Biochemist: The target is a bacterial YCII-related domain-containing protein: MFIISLNYIKAIGEIEAHIDAHNDFLNKYYADRKFLISGRKNPRTGGIIIAQNATIEEIKEIIKEDPFHQYEVAEYEITEFLPTKFNADLKTILQAL
The starting design is an antibody Fv, heavy chain (HC) then light chain (LC): VH: EVQLVESGGGVVQPGRSLRLSCAASGFTFSSHFMHWVRQAPGRGLEWVAVITQKGRTTHYVDSVKGRFTISRDNSKNTLYLQMNSLRAEDTAVYFCASEEIEDNYTKLYWGQGTLVTVSS VL: DIQMTQSPSSLSASVGDRVTITCRASQSVSKYLNWYQQKPGKAPNLLIFAASKLESGVPSRFSGSGSGTEFTLTISSLQPEDFAAYYCLQLYKYPFTFGQGTRLEIK

In silico complex, binder last:
Amino acid sequence: MFIISLNYIKAIGEIEAHIDAHNDFLNKYYADRKFLISGRKNPRTGGIIIAQNATIEEIKEIIKEDPFHQYEVAEYEITEFLPTKFNADLKTILQAL
Amino acid sequence: EVQLVESGGGVVQPGRSLRLSCAASGFTFSSHFMHWVRQAPGRGLEWVAVITQKGRTTHYVDSVKGRFTISRDNSKNTLYLQMNSLRAEDTAVYFCASEEIEDNYTKLYWGQGTLVTVSS
Amino acid sequence: DIQMTQSPSSLSASVGDRVTITCRASQSVSKYLNWYQQKPGKAPNLLIFAASKLESGVPSRFSGSGSGTEFTLTISSLQPEDFAAYYCLQLYKYPFTFGQGTRLEIK
Repeated sequence: MFIISLNYIKAIGEIEAHIDAHNDFLNKYYADRKFLISGRKNPRTGGIIIAQNATIEEIKEIIKEDPFHQYEVAEYEITEFLPTKFNADLKTILQAL
Repeated sequence: EVQLVESGGGVVQPGRSLRLSCAASGFTFSSHFMHWVRQAPGRGLEWVAVITQKGRTTHYVDSVKGRFTISRDNSKNTLYLQMNSLRAEDTAVYFCASEEIEDNYTKLYWGQGTLVTVSS
Repeated sequence: DIQMTQSPSSLSASVGDRVTITCRASQSVSKYLNWYQQKPGKAPNLLIFAASKLESGVPSRFSGSGSGTEFTLTISSLQPEDFAAYYCLQLYKYPFTFGQGTRLEIK
């Protein structure tokens, strides 16, 4: 599984200009079962995407499709981890690993 | 409380260099975008530059591009402005400012400023 | 760049007066508009953020309104400490840009 941490590098107006296209990108990869959950950081300095069902190389290619990457309004940090403990309600979702 | 203390201002000749510093305290410095803003004597305020939390990205007003470099040292909670090829129009009080983001809203908090005078 | 046009550039008023300062943006800045007060020889102090939200510790006689391109700062009853310069600032897009300022003077 992966934690994809986005940090904004432009003013908030430029991020907001691309939010609809960014949401379309997120929806594509939710439908493909690669994204599990995402949200804004608090305070709003960026976002987090939790991803699975992919290799690190696939995650790097997926990120290039994000409008926030294409328009250079965010930078990305990827952390891979192995889920060894989790809430039982998530078992079916995580077994797709 | 946020505290920002600028230093390094002075009188310099045109074409020379000067480095400003801003010491930050009362907040997590490494979590904030940092800015320089200037005010020429008897004039309005002009935004100069910004640097992101880790210092990887910077933006400048056009009049200083290629001459000024904003930087930060998060281990020292210090913001810098390297000013090269100084011109008379760079004469101003230079303010350090921290950007705070709260629930989709942006605030700037300011230091007291340091005076830079460029005269021949 | 987003140009901010502030009016009036100067204003004379008496203690107890109601004053209004306006700021117009050349394009929409949504609610990303702050108001600052600056006294001679001092740094600017935040009064209003997000067009209409009062900063902590700022007296309730200060209020802000507007969104998009038209913004207003109102002081409902002037006090002696309110005689200062006032600036609007858009924080929507770099470069951040200020209005030219309004000097508020005692009559």
Which part of the target does it sit on?

Structural biologist: A patch that mixes charge and grease. On the target, N7 and Y8 end a strand, I9, K10 and A11 form a loop, and I12, G13, E14 and E16 begin a helix. Beside them lie the N42–T45 loop, R40, and acidic E75 and E77. So there is a small hydrophobic strip with basic groups on one side and acidic groups on others. Antibody residues are numbered sequentially along each chain. No binding has been measured here: the structures and the outcomes alike are computed predictions.

Biochemist: Start with CDR-H1. What does HC F33→Y do?

Structural biologist: This mutation is predicted to be deleterious. F33 begins with only light contact to target Y8, I9 and K10. With Y33, the model no longer places the residue reliably, so no new contact can be read. Tyrosine adds a polar hydroxyl to a greasy ring, which may suit this spot less well. The incumbent stays the starting design.

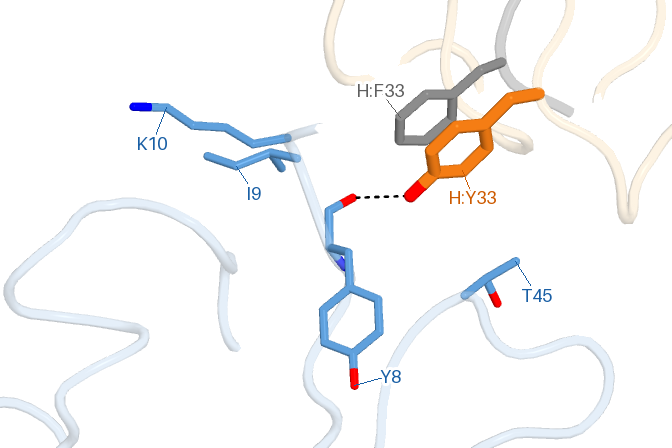
HC F33→Y, with the old side chain in gray, the new one in orange, and target Y8, I9, K10 and T45 in blue. Only one of the repeated predictions is pictured each time, with dashes for its possible hydrogen bonds; only those that persist from model to model count as bonds in the text.

Biochemist: Next, a four-part variant across CDR-H2 and CDR-L3: HC Q53→R + HC K54→R + LC L91→G + LC K93→S.

Structural biologist: A predicted loss, even though several contacts look good. R53 gains a side-chain hydrogen bond to the backbone of target Y8 and packs against T45, where Q53 had only grazed T45. R54 keeps the salt bridge K54 made with E77, and S93 still packs on E14. G91 merely brushes A11, as L91 had brushed I12. The contacts don't explain the loss, and four mutations together can't be separated. The incumbent is unchanged.

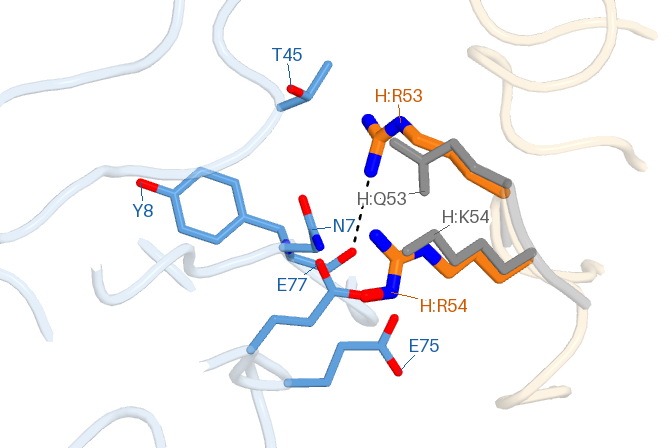
HC K54→R and HC Q53→R, with target N7, Y8, T45, E75 and E77.

Biochemist: What about HC R56→L + LC Y92→A, one in CDR-H2 and the other in CDR-L3?

Structural biologist: That pair is predicted to be strongly deleterious. R56 had formed salt bridges with target E75 and E77, while Y92 packed on G13 and shared a backbone-to-backbone hydrogen bond with it. Neither replacement is placed with confidence. Leucine has no charge to offer two glutamates, and alanine has little surface to pack, but the variant can't say which change costs more. The starting design remains the incumbent.

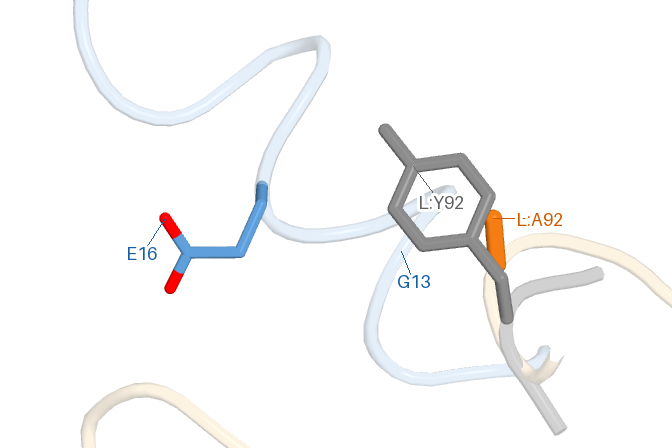
LC Y92→A, with target G13 and E16.

Biochemist: Now a single mutation in CDR-H2, HC T57→I.

Structural biologist: A large predicted loss. T57 packs on target I9, and I57 has no dependable position in the model. Isoleucine is greasy enough for I9, so hydrophobicity alone doesn't account for this; losing threonine's hydroxyl is one possible reason. The mutation is not carried forward.

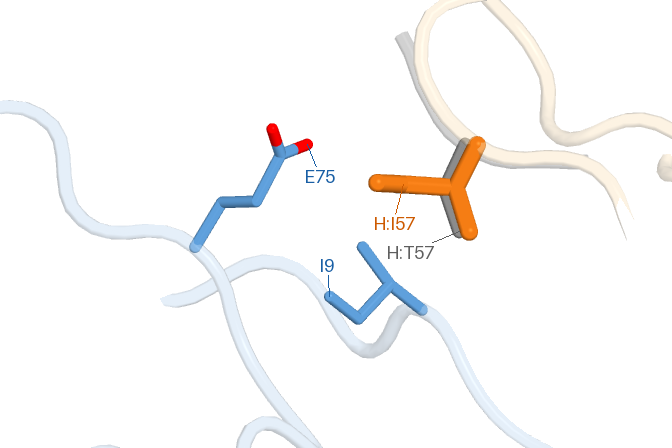
HC T57→I, with target I9 and E75.

Biochemist: And HC K54→F, also in CDR-H2?

Structural biologist: Predicted to be neutral. The salt bridge from K54 to target E77 disappears, and F54 packs on N7 instead. Elsewhere, HC S31 now packs on P43, I101 on I12, and D103 forms a salt bridge with R40. These new contacts may offset the lost charge pair. With no clear gain, the incumbent keeps K54.

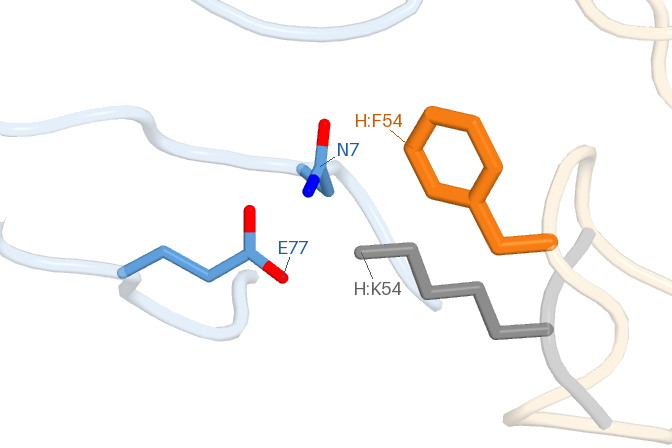
HC K54→F, with target N7 and E77.

Biochemist: Then a broader variant: HC F33→R + HC R56→L + LC Y32→K + LC Y92→W.

Structural biologist: It is predicted to be far worse than the incumbent. Besides the F33, R56 and Y92 contacts already described, it gives up Y32 in CDR-L1, which packs on target I12 and E16 and hydrogen-bonds to E16. None of the four new side chains settles into a trustworthy position. R56→L again removes positive charge facing acidic residues, but it arrives with three other changes, so none can be singled out. Nothing is carried forward.

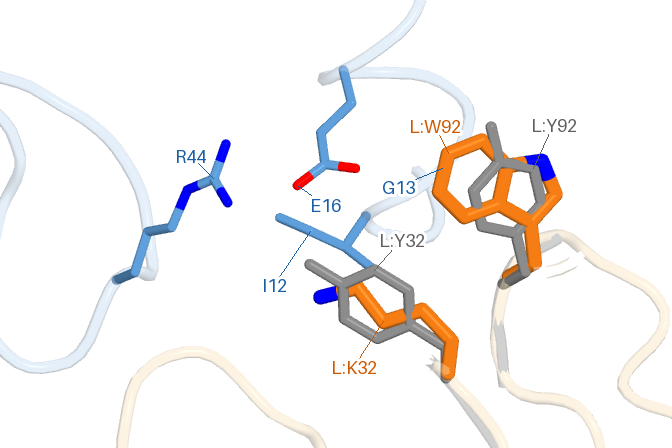
LC Y92→W and LC Y32→K, laid onto the earlier design's pose, with target I12, G13, E16 and R44.

Biochemist: How does HC F33→Y + HC I101→L fare? The second position is in CDR-H3.

Structural biologist: Strongly deleterious, by prediction. I101 packs on target R44, and neither L101 nor Y33 can be located reliably. F33→Y alone brought a smaller predicted loss, so I101→L may add to the damage, though it was never tried by itself. Leucine is about as greasy as isoleucine, so the contacts give no clear reason. The incumbent still stands.

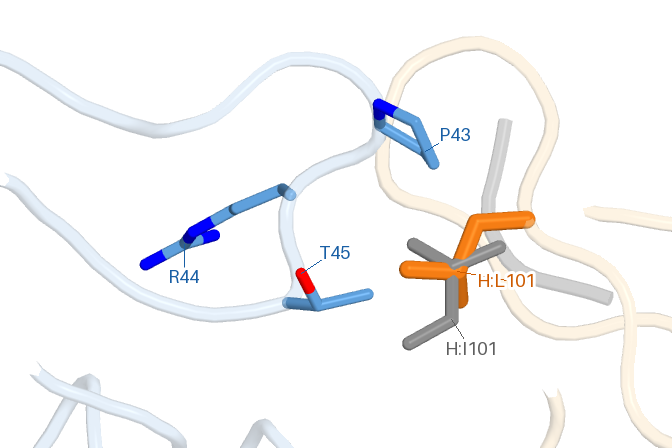
HC I101→L, laid onto the earlier design's pose, with target P43, R44 and T45.

Biochemist: Over to CDR-L3, with LC F96→L.

Structural biologist: The prediction is a loss, though not among the largest. F96 packs on target A11, and L96 makes no lasting contact with the target. The smaller, non-aromatic side chain probably covers less of that surface. F96 stays.

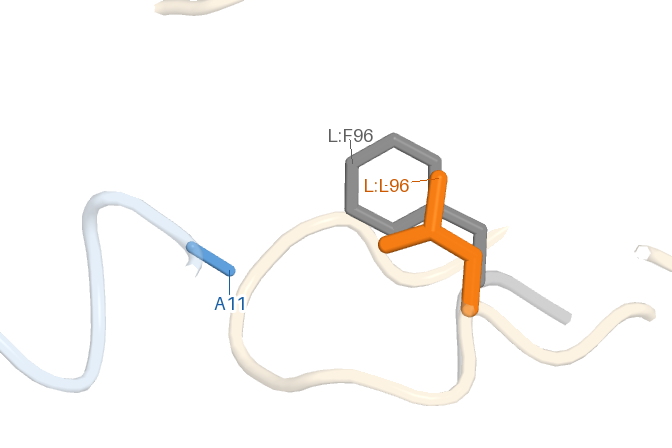
LC F96→L, with target A11.

Biochemist: Two positions earlier in the same loop, LC Y94→T?

Structural biologist: Far worse, according to the predictions. Y94 packs across target K10 and A11, while T94 has no reliable placement. Threonine lacks the broad aromatic ring that can cover both residues, which is the likeliest reason. The incumbent keeps Y94.

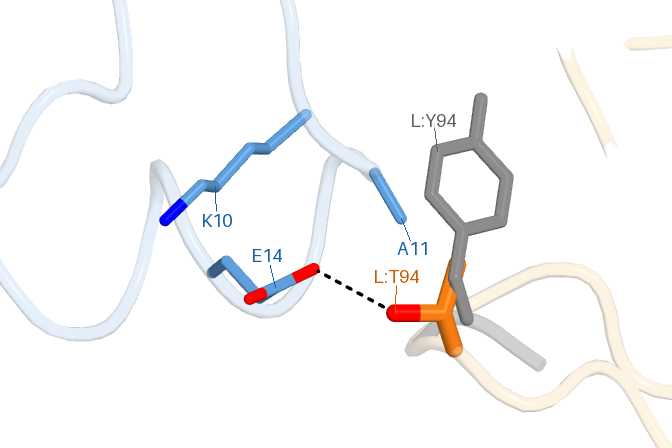
LC Y94→T, with target K10, A11 and E14.

Biochemist: Same position, but a long side chain: LC Y94→R.

Structural biologist: Also predicted to be deleterious, though less severely than threonine. R94 still packs on target A11 and gains a side-chain hydrogen bond to the backbone of I9, but the packing on K10 goes. HC H59 also loses its own hydrogen bond to the I9 backbone, while HC R56 now packs on E75. Length and a new hydrogen bond don't seem to replace the ring, and arginine brings positive charge near K10. Y94 is retained.

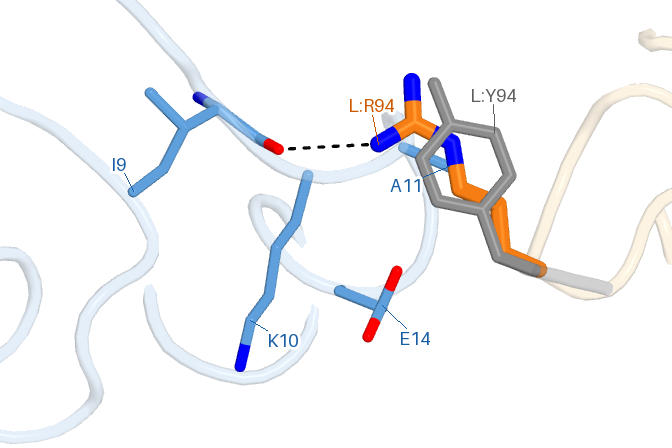
LC Y94→R, with target I9, K10, A11 and E14.

Biochemist: And its neighbor, LC K93→L?

Structural biologist: This one is predicted to be beneficial. K93 packs on target E14; L93 packs on both E14 and G13. LC Y92 gains a hydrogen bond to E16, although Y32 no longer packs on E16 and F96 no longer packs on A11. Leucine's greasy surface probably suits this packing position better than a charged lysine. The incumbent now carries LC K93→L.

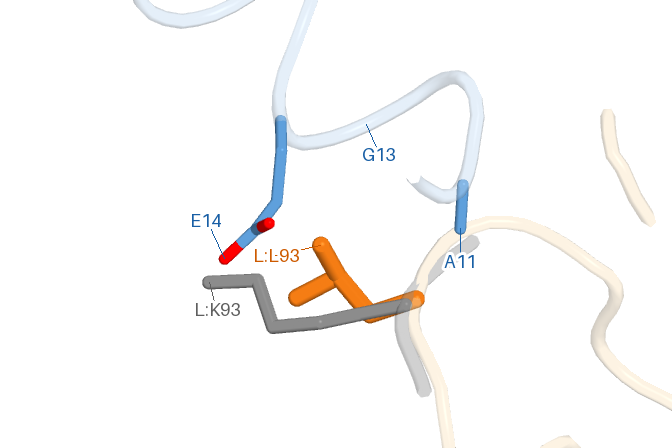
LC K93→L, with target A11, G13 and E14.

Biochemist: On that new incumbent, try HC T52→S + HC K54→R in CDR-H2.

Structural biologist: A further predicted gain. S52 keeps the packing on target I9, and R54 reaches both E75 and E77, where K54 had a salt bridge with E77 alone. F33 now packs on K10, Q53 hydrogen-bonds through its side chain to the Y8 backbone, and R56 packs on I9. In exchange, H59 loses its hydrogen bond to the I9 backbone and LC Y32 loses the one to E16. The second charge pair may help, but the two mutations came together. Both join LC K93→L in the incumbent.

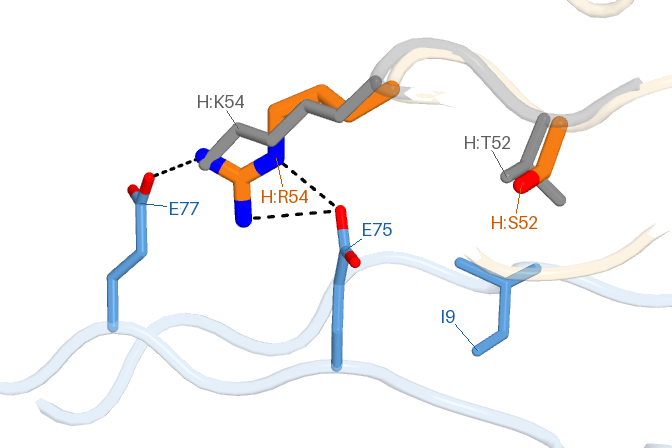
HC K54→R and HC T52→S, with the old binder laid onto the new pose, and target I9, E75 and E77.

Biochemist: Now HC R54→V + LC L93→V + LC Y94→M + LC F96→Y.

Structural biologist: A large predicted loss. The variant replaces R54, with its salt bridges to target E75 and E77, L93 on G13 and E14, and Y94 on K10 and A11. F96 was only grazing A11. No replacement is confidently placed. Removing the ring at 94 fits the earlier losses there, but the bundle doesn't show how much each mutation contributes. All four are dropped.

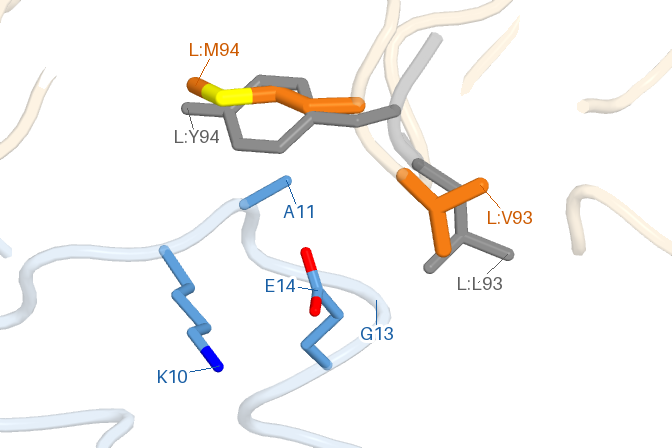
LC L93→V and LC Y94→M, with target K10, A11, G13 and E14.

Biochemist: Next, mostly CDR-H3: HC D103→E + HC N104→D + HC T106→N, plus LC V29→I in CDR-L1.

Structural biologist: Together they are predicted to be beneficial. N104 had packed on target R44 and hydrogen-bonded to its backbone; D104 trades that for a salt bridge with R40. E103 gains a backbone-to-backbone hydrogen bond with R44, where D103 had no lasting contact. I101 packs on R44 again, and LC Y32 recovers its hydrogen bond to E16, while LC Y92 stops packing on E16. Positions 106 and LC 29 touch nothing steadily before or after. An acidic side chain facing basic R40 is a plausible contributor, not a proven one. All four enter the incumbent.

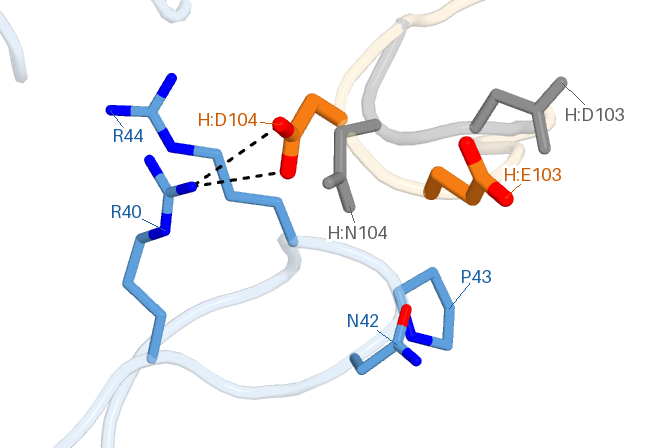
HC N104→D and HC D103→E, with target R40, N42, P43 and R44.

Biochemist: Back to CDR-H2 with HC R56→H + HC T57→Y.

Structural biologist: Neutral, as far as the predictions can tell. H56 keeps R56's packing on target E75 and adds a hydrogen bond to it. Y57 still packs on I9 and K10 but gives up T57's side-chain hydrogen bond to the I9 backbone. One gain and one loss may simply balance. The incumbent keeps R56 and T57.

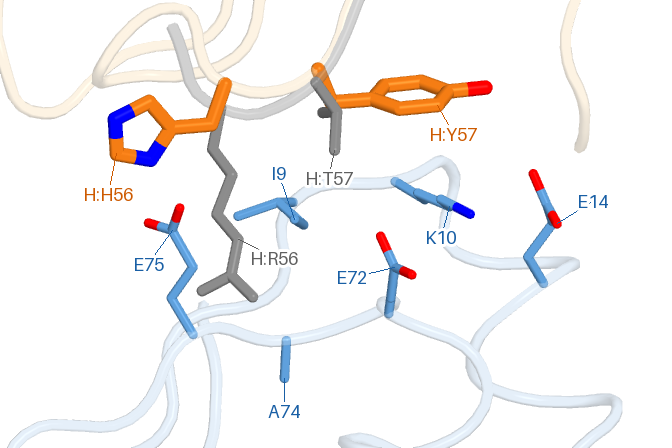
HC T57→Y and HC R56→H, with target I9, K10, E14, E72, A74 and E75.

Biochemist: And HC D104→E, which keeps the charge but lengthens the side chain?

Structural biologist: No real change is predicted. E104 holds the salt bridge with target R40, adds one with R44, and packs on R44. It also comes close to E16, a like charge, and LC Y32 loses its hydrogen bond to E16. That repulsion may cancel the extra attraction. D104 stays.

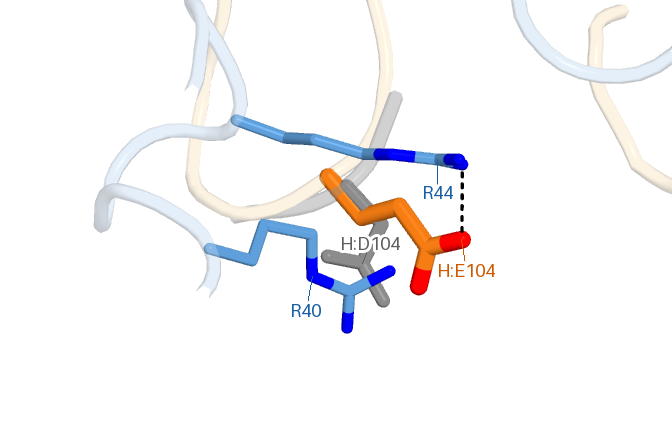
HC D104→E, with target R40 and R44.

Biochemist: That was the last variant. Which design stands as the overall best?

Structural biologist: The incumbent with LC K93→L, HC T52→S + K54→R, and HC D103→E + N104→D + T106→N with LC V29→I. It is predicted to bind far better than the starting design.
Final design, HC then LC: VH: EVQLVESGGGVVQPGRSLRLSCAASGFTFSSHFMHWVRQAPGRGLEWVAVISQRGRTTHYVDSVKGRFTISRDNSKNTLYLQMNSLRAEDTAVYFCASEEIEEDYNKLYWGQGTLVTVSS VL: DIQMTQSPSSLSASVGDRVTITCRASQSISKYLNWYQQKPGKAPNLLIFAASKLESGVPSRFSGSGSGTEFTLTISSLQPEDFAAYYCLQLYLYPFTFGQGTRLEIK

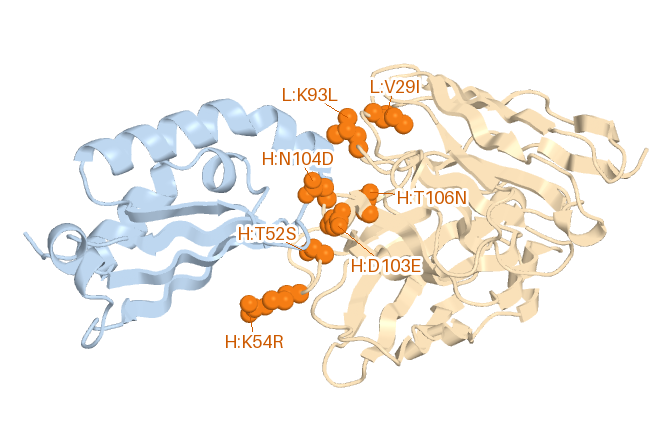
The whole final complex, with the target in pale blue, the binder in pale orange, and side chains that differ from the start as orange spheres.

Biochemist: So what does this target want from a binder?

Structural biologist: In CDR-L3, the predictions favor an aromatic tyrosine at LC 94 over K10 and A11; threonine and arginine each lose alone, and methionine loses within a bundle. They favor leucine at LC 93 against G13 and E14. Phenylalanine at LC 96 is preferred to leucine, though its direct contact with A11 is not essential, since it fades in a variant that gains. Tyrosines at LC 32 and 92 serve the I12–E16 stretch, but their replacements were tested only in bundles.

In CDR-H2, keep a polar or charged group at HC 56 near E75: histidine is tolerated alongside T57→Y, whereas leucine appears only in bundles with large losses. At HC 57, avoid isoleucine; threonine and tyrosine both seem acceptable. HC 54 is less clear. Arginine appears in both a losing and a winning bundle, phenylalanine is neutral, and R54 has no listed contact in the final model.

In CDR-H1, phenylalanine at HC 33 is favored over tyrosine, beside Y8, I9 and K10. In CDR-H3, an acidic residue at HC 104 suits R40, and aspartate does as well as glutamate, which sits close to E16. Isoleucine at HC 101 packs on P43 and R44, and leucine there is doubtful. Overall, the predictions favor greasy and aromatic contacts along I9–G13, with charges matched around the edge.